User: What is the target?

Reply: It is a cytochrome P460 domain-containing protein from Geobacteraceae.

User: Here is its sequence: MKKAVSILTIATLCGAAGAAYAAEQGSLPRNYEKWEKSKARIITDKKSMFYGIHYIYVNKKAMPTYKNGGANYPAGSRFVAVNYSIKEEGGKQVPGKKTMIVVMQRDKKQPETGGWRFVGFTPDGKPSGLDGKRDCFGCHEKDAKERGFVLSRYADFK

And here is the starting minibinder, 93 residues long: SEDADEGASPDERAEHRQLRRDAREAQALYDRLERRAKKFPELKPVMEKMQALVADARSKDPPPLEDVQHATAFLHMFDARLENEEEALAKKQ

Predicted complex (target, then binder):
């Protein structure tokens, strides 16, 4: 369809925004897969939209505070949570398809979300439209305020 | 709506049309997932959440980009979950 010109225009804007994503804090870090990675964690509530198997990656800047159970994360601290669907194989639950990636980036300019920016991505790295305040921070505030709003614990990491 | 397009630049009108198409595609995906999910009544609460996301995005004209992205991302997340539920059921049969 010749009306694909409209899609190309939007894609050009999205393409430029995508390049800026990689350069900005709160973008999907290109090297997060090399960070320290947790064991598999399962959200078992079948009514949750986040039902699945998750892995947490923690960057070098966040790790000392995370290990100590502290609350005062330095600038540059990042967590990446990668969610997978649950697949049954041989009576075991194993990760299926990757379904969403969420970045939790230290950002003291975000007081409404506890000094963290939450940004969601589809498995291929496009914006997922995740809203940090509506979709994420409520649980972080409720259950992790004393740990700097970081839900996962290092004790359960490995 | 035509009111939202009034006074918009050609690029803005093109973006509005794309957002409307994307919201319709989200609805179509939801409709397909709903039919497949009928075999899994325990998933009904999740389906209701998906329906609400799609309906909210479509209640506005043009649908806001972040609302369309939000609904679409969660529909694809659910699709992957549903594939695994269907595969698990087929192995038991």
């Amino acid at each position: 369809m010749k009306k694909a010109v409209s899609i190309l225009t939007i894609a050009t804007l999205c393409g430029a925004a995508g390049a800026a994503y990689a350069a900005e804090q709160g973008s999907l870090p290109r090297n997060y897969e090399k960070w320290e990675k947790s064991k598999a964690r399962i959200i078992t509530d079948k009514k949750s939209m986040f039902y699945g198997i998750h892995y947490i990656y923690v960057n070098k800047k966040a790790m000392p505070t995370y290990k100590n159970g502290g609350a005062n994360y330095p600038a540059g601290s990042r967590f990446v949570a990668v969610n997978y669907s649950i697949k049954e194989e041989g009576g075991k639950q194993v990760p299926g398809k990757k379904t969403m990636i969420v970045v939790m980036q230290r950002d003291k300019k975000q007081p409404e979300t506890g000094g963290w920016r939450f940004v969601g991505f589809t498995p291929d790295g496009k914006p997922s439209g995740l809203d940090g305040k509506r979709d994420c921070f409520g649980c972080h505030e409720k259950d992790a305020k004393e740990r700097g709003f970081v839900l996962s614990r290092y004790a359960d990491f490995k | 709506s035509e009111d939202a397009d009034e006074g918009a630049s050609p690029d803005e009108r093109a973006e509005h049309r794309q957002l409307r198409r994307d919201a319709r595609e989200a609805q179509a995906l939801y409709d397909r997932l709903e039919r497949r999910a009928k075999k899994f009544p325990e998933l009904k609460p999740v389906m209701e959440k998906m329906q609400a996301l799609v309906a909210d995005a479509r209640s506005k004209d043009p649908p806001p980009l972040e609302d369309v992205q939000h609904a679409t991302a969660f529909l694809h997340m659910f699709d992957a979950r549903l594939e695994n539920e269907e595969e698990a059921l087929a192995k038991k049969q």

What site does it occupy?

Reply: All structures and outcomes here are computed predictions, and none is a measurement. The binder's second and third helices cover a hydrophobic patch formed by target Met49, Phe50, Met100 and Leu130. Around it lie the target's Lys46, Lys47, Lys97 and Asp135, and a loop carrying Ser128 and Gly129. Each variant is built on the best design so far, the incumbent, and compared with it.

User: Does E15R/R58A/H70Y make a better or a worse binder?

Reply: A far worse one is predicted, with no reliable placement on the target. Binder His70 hydrogen-bonds to target Asp135 and, backbone to backbone, to Ser128, while binder Glu15 and Arg58 make no steady contact. A larger tyrosine may fit poorly there, but the three changes cannot be separated.

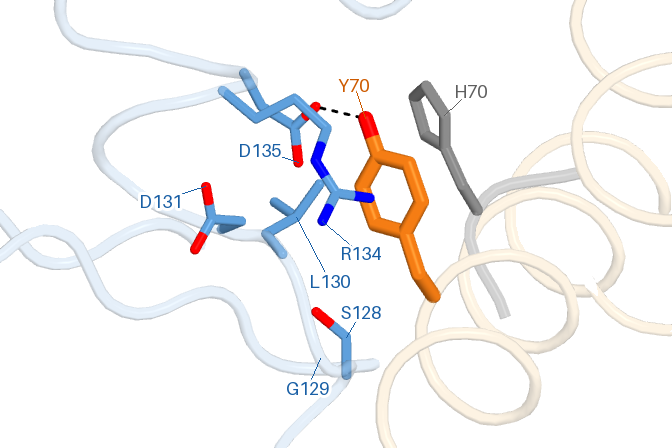
H70Y beside target Ser128, Gly129 and Asp135, with the old side chain gray, the new one orange and target residues blue. Here and below, any dashes link polar atoms that lie close in one sampled model; the discussion ignores those that don't recur across predictions.

User: Could P45E/F74V/N84S cost the binder some grip?

Reply: Yes, the predicted grip loosens greatly, leaving no clear binding position. Binder Pro45 rests against target Lys47, binder Phe74 covers the hydrophobic patch, and binder Asn84 hydrogen-bonds to target Ser85 and the Ile86 backbone. Valine and serine may fall short of those partners, though any of the changes could be responsible.

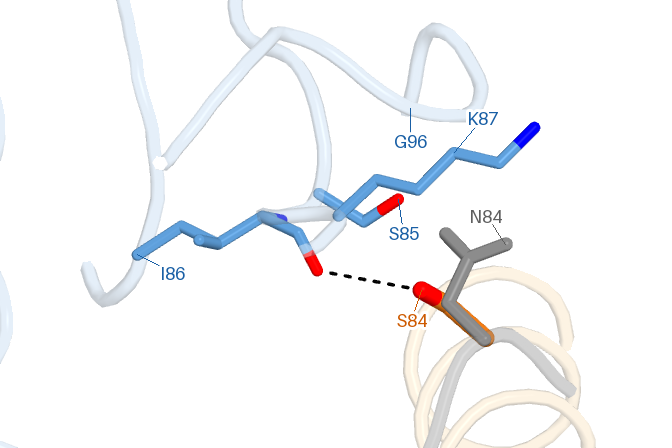
N84S beside target Ser85, Ile86 and Lys87.

User: How would F74L change the interaction?

Reply: It is predicted to weaken it sharply, with no dependable docking. Binder Phe74 touches target Met49, Phe50, Met100 and Leu130. Leucine is also hydrophobic, so the patch probably needs the ring's size and flat shape.

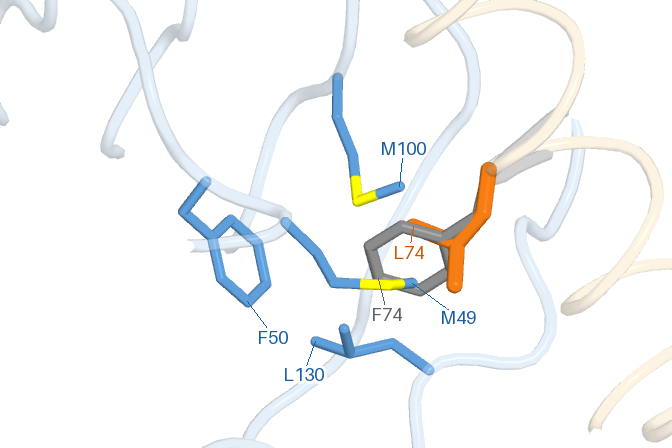
F74L laid onto the earlier design's pose, among target Met49, Phe50, Met100 and Leu130.

User: Is the binder better or worse with K49R?

Reply: Better, by prediction, and this becomes the incumbent. Binder Lys49 hydrogen-bonds to the backbone of target Lys47. Arginine trades that for a salt bridge with target Asp135 and stays against Met49, which binder Val46 now touches too. Its longer reach plausibly allows the charge pairing.

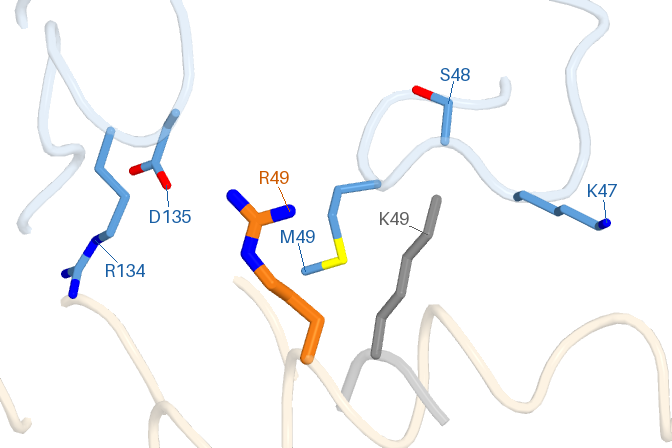
K49R near target Lys47, Met49 and Asp135.

User: Could M47V loosen its hold?

Reply: Yes, the modelled hold is far weaker, and the binder's position becomes uncertain. Binder Met47, in the second helix, has no steady target contact, so contacts don't explain this. Branched valine might disturb the helix or its packing in this sequence.

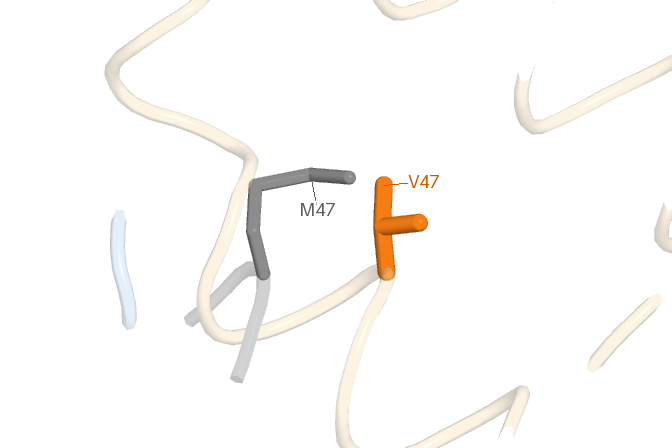
M47V, with no target residue close enough to be drawn.

User: What would A73Y do to the interaction?

Reply: It is expected to weaken it greatly, and no convincing complex emerges. Binder Ala73 sits against target Ser128, where there may be room for a methyl group but not an aromatic ring.

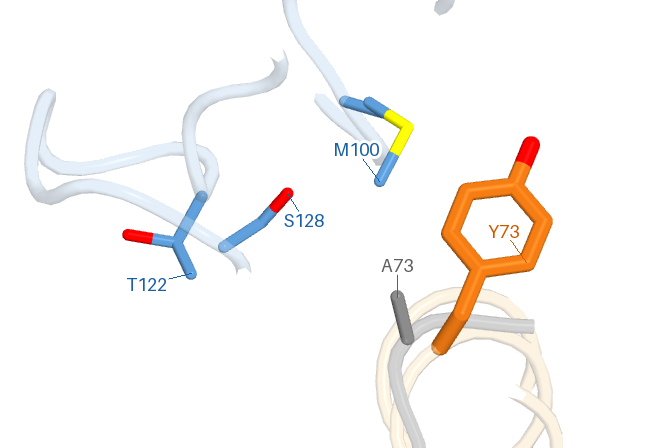
A73Y near target Met100, Thr122 and Ser128.

User: Does R81E give a better or a worse binder?

Reply: A much worse one is predicted, with no settled placement. Binder Arg81 hydrogen-bonds to the backbone of target Lys46 and Ser48 and lies against Lys46 and Tyr51. Glutamate is shorter and cannot donate those bonds, which likely outweighs any attraction to the nearby lysines.

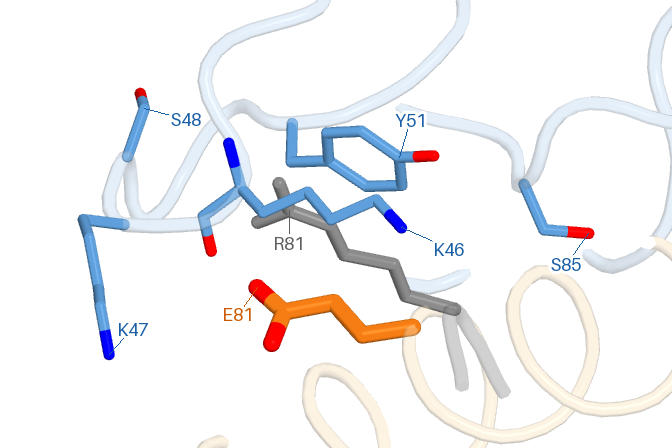
R81E beside target Lys46, Ser48 and Tyr51.

User: Could Q69K cost it some grip?

Reply: Yes, the predicted grip slackens severely, and the docking is unreliable. Binder Gln69 only grazes target Pro127, Ser128 and Gly129, so the contacts offer little explanation.

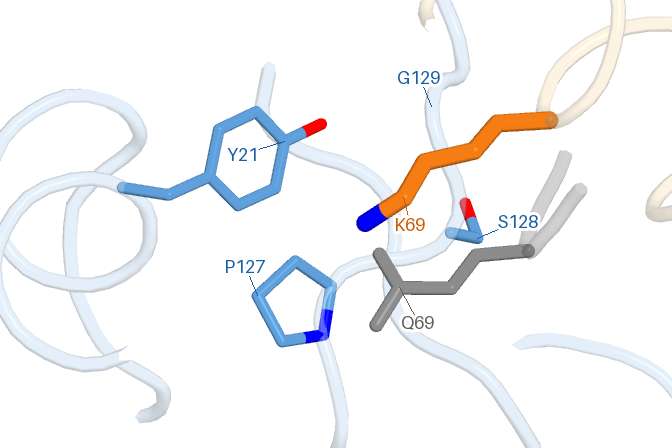
Q69K near target Tyr21, Pro127, Ser128 and Gly129.

User: How would H70W affect the interaction?

Reply: It would weaken it greatly in the prediction, leaving no trustworthy bound structure. Binder His70 nestles against target Ser128 and Gly129 and hydrogen-bonds to Arg134 and Asp135. Tryptophan is probably too bulky for this polar spot, consistent with the earlier variant containing tyrosine.

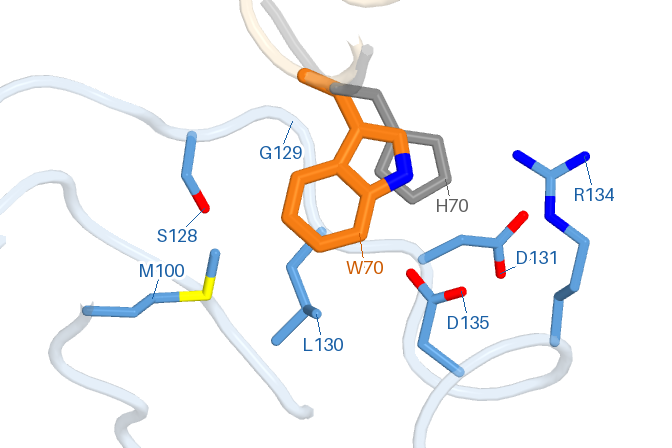
H70W laid onto the earlier design's pose, beside target Ser128, Gly129, Arg134 and Asp135.

User: Does M50L make the binder better or worse?

Reply: Better, as modelled, so it joins K49R in the incumbent. Binder Leu50 touches target Met49 just as methionine does, while binder Val46 loses its contact with that residue. The contacts don't explain the gain, though the less flexible leucine may be easier to hold in place.

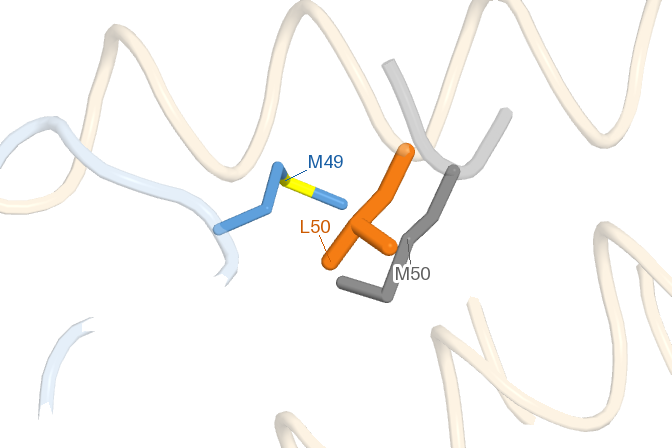
M50L beside target Met49.

User: Could R81M weaken the hold on the target?

Reply: Yes, the predicted hold is far looser, without a definite binding position. Methionine might mimic the packing of binder Arg81 against target Lys46 and Tyr51, but not its hydrogen bonds to the target backbone. As with glutamate, the missing donors seem to matter.

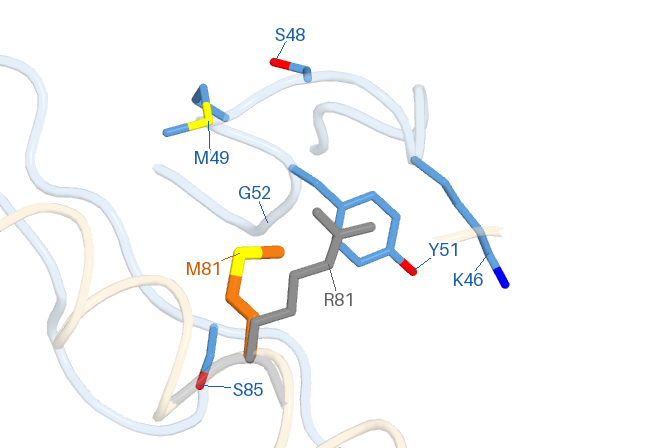
R81M laid onto the earlier design's pose, near target Lys46, Ser48 and Tyr51.

User: How would M47V/R49K/E66R change the interaction?

Reply: It is predicted to strengthen it, and all three changes enter the incumbent. Binder Glu66 merely brushes target Gly129, whereas arginine lies against target Tyr21 and Gly129 and hydrogen-bonds to the Leu130 backbone. The restored binder Lys49 exchanges the salt bridge to target Asp135 for its bond to the Lys47 backbone.

Binder Arg66 is a plausible source of the gain, but no variant isolates it. Binder Val47 makes no steady contact, and why it is tolerated here, after faring so badly alone, is unexplained.

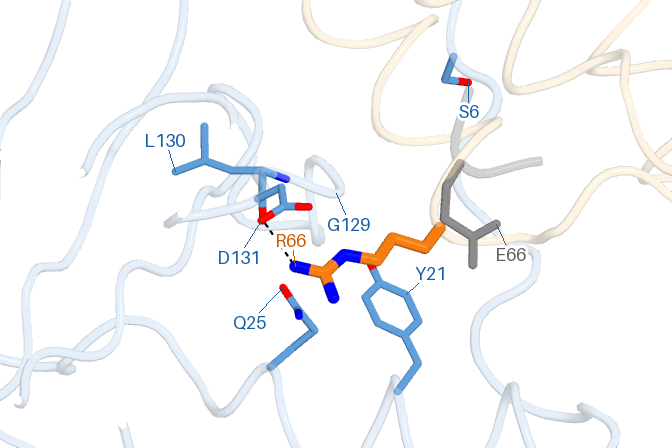
E66R near target Tyr21, Gly129 and Leu130.

User: Is Q69V a better or a worse binder?

Reply: Neither; predicted binding stays comparable, and the incumbent stands. Binder Gln69 now hydrogen-bonds to target Tyr21, while valine instead touches target Ile10, Leu13 and Ser128. Binder Glu15 gains bonds to the backbone of target Ala16 and Ala17, but binder His70 loses its backbone bond to target Ser128. Such gains and losses may cancel.

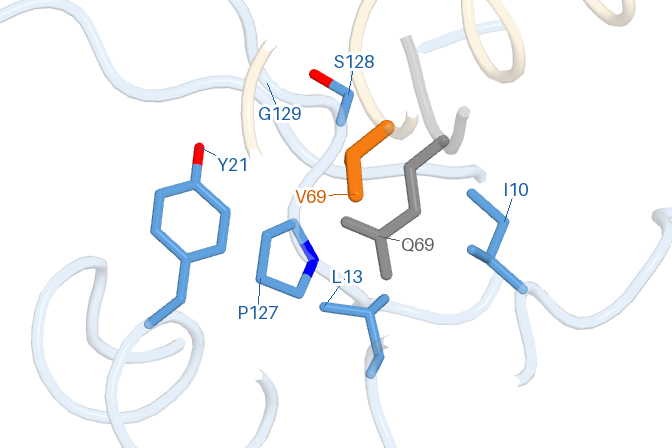
Q69V among target Ile10, Leu13, Tyr21 and Ser128.

User: Could K49V cost the binder some grip?

Reply: No, the modelled grip stays about as before, and the change is not carried forward. Valine gives up the bond to the target Lys47 backbone but still touches Met49, which binder Val46 and Met77 now also reach. Added nonpolar contact may compensate.

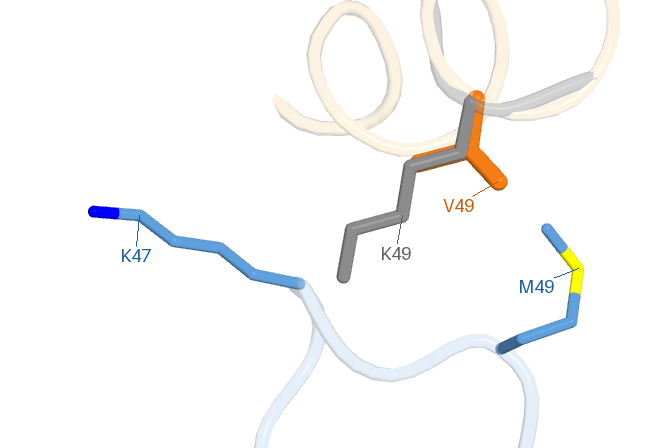
K49V beside target Lys47 and Met49.

User: What would E42T/R81L/E85G do to the interaction?

Reply: It is expected to weaken it severely, with no credible docking. Binder Glu42 and Glu85 only skim target Lys46 and Tyr51, respectively. Losing the hydrogen bonds of binder Arg81 would fit the other replacements there, although glycine could also destabilize the third helix.

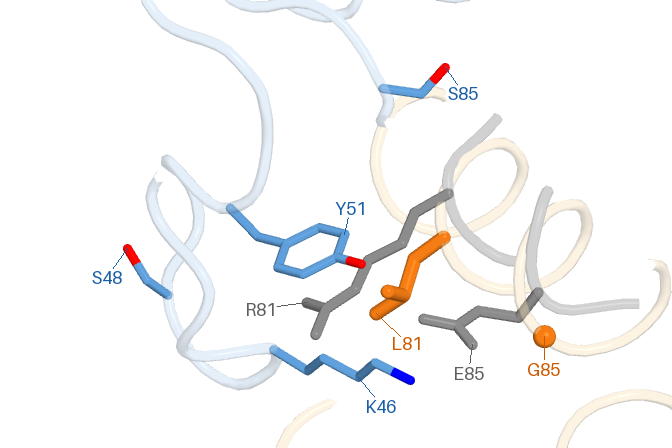
R81L/E85G near target Lys46, Ser48, Tyr51 and Ser85.

User: Does V46Y make a better or a worse binder?

Reply: A far worse one is predicted. Binder Val46 leans on target Lys47, while tyrosine contacts target Ser48 and Met49 and hydrogen-bonds to the latter's backbone. Meanwhile, binder Lys49 and Arg81 lose their bonds to the backbone of target Lys47 and Ser48, respectively. The ring seems to gain contacts at its neighbours' expense.

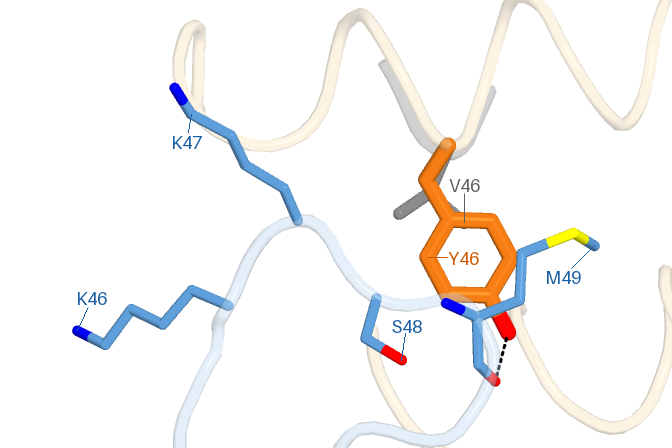
V46Y beside target Lys47, Ser48 and Met49.

User: Which design is best overall?

Reply: The one differing from the start by M47V/M50L/E66R, which is predicted to bind far better than the starting design.

Its sequence is: SEDADEGASPDERAEHRQLRRDAREAQALYDRLERRAKKFPELKPVVEKLQALVADARSKDPPPLRDVQHATAFLHMFDARLENEEEALAKKQ

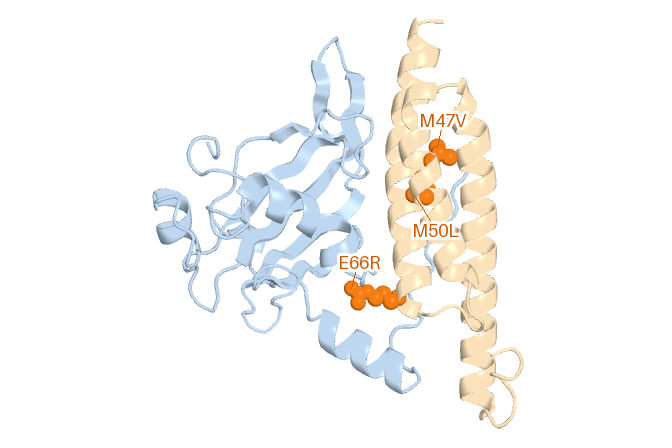
The whole final complex, with the target pale blue, the binder pale orange and the side chains that differ from the start as orange spheres.

User: What does this target want from a binder?

Reply: The predictions favor an interface carried by the binder's third helix: aromatic Phe74 on the hydrophobic patch, Arg81 donating hydrogen bonds to the backbone of target Lys46 and Ser48, and compact, polar His70 and small Ala73 against the target's Ser128 loop. They also favor leucine at binder position 50 and, less certainly, arginine at 66.

Binder position 49 accepts lysine, arginine or valine, all touching target Met49. Binder position 69 accepts glutamine or valine in the final design, while lysine fares badly in an earlier one. The predictions argue against large rings at binder positions 46, 70 and 73, shrinking Phe74, replacing Arg81, or assuming that Val47 is harmless in other sequences.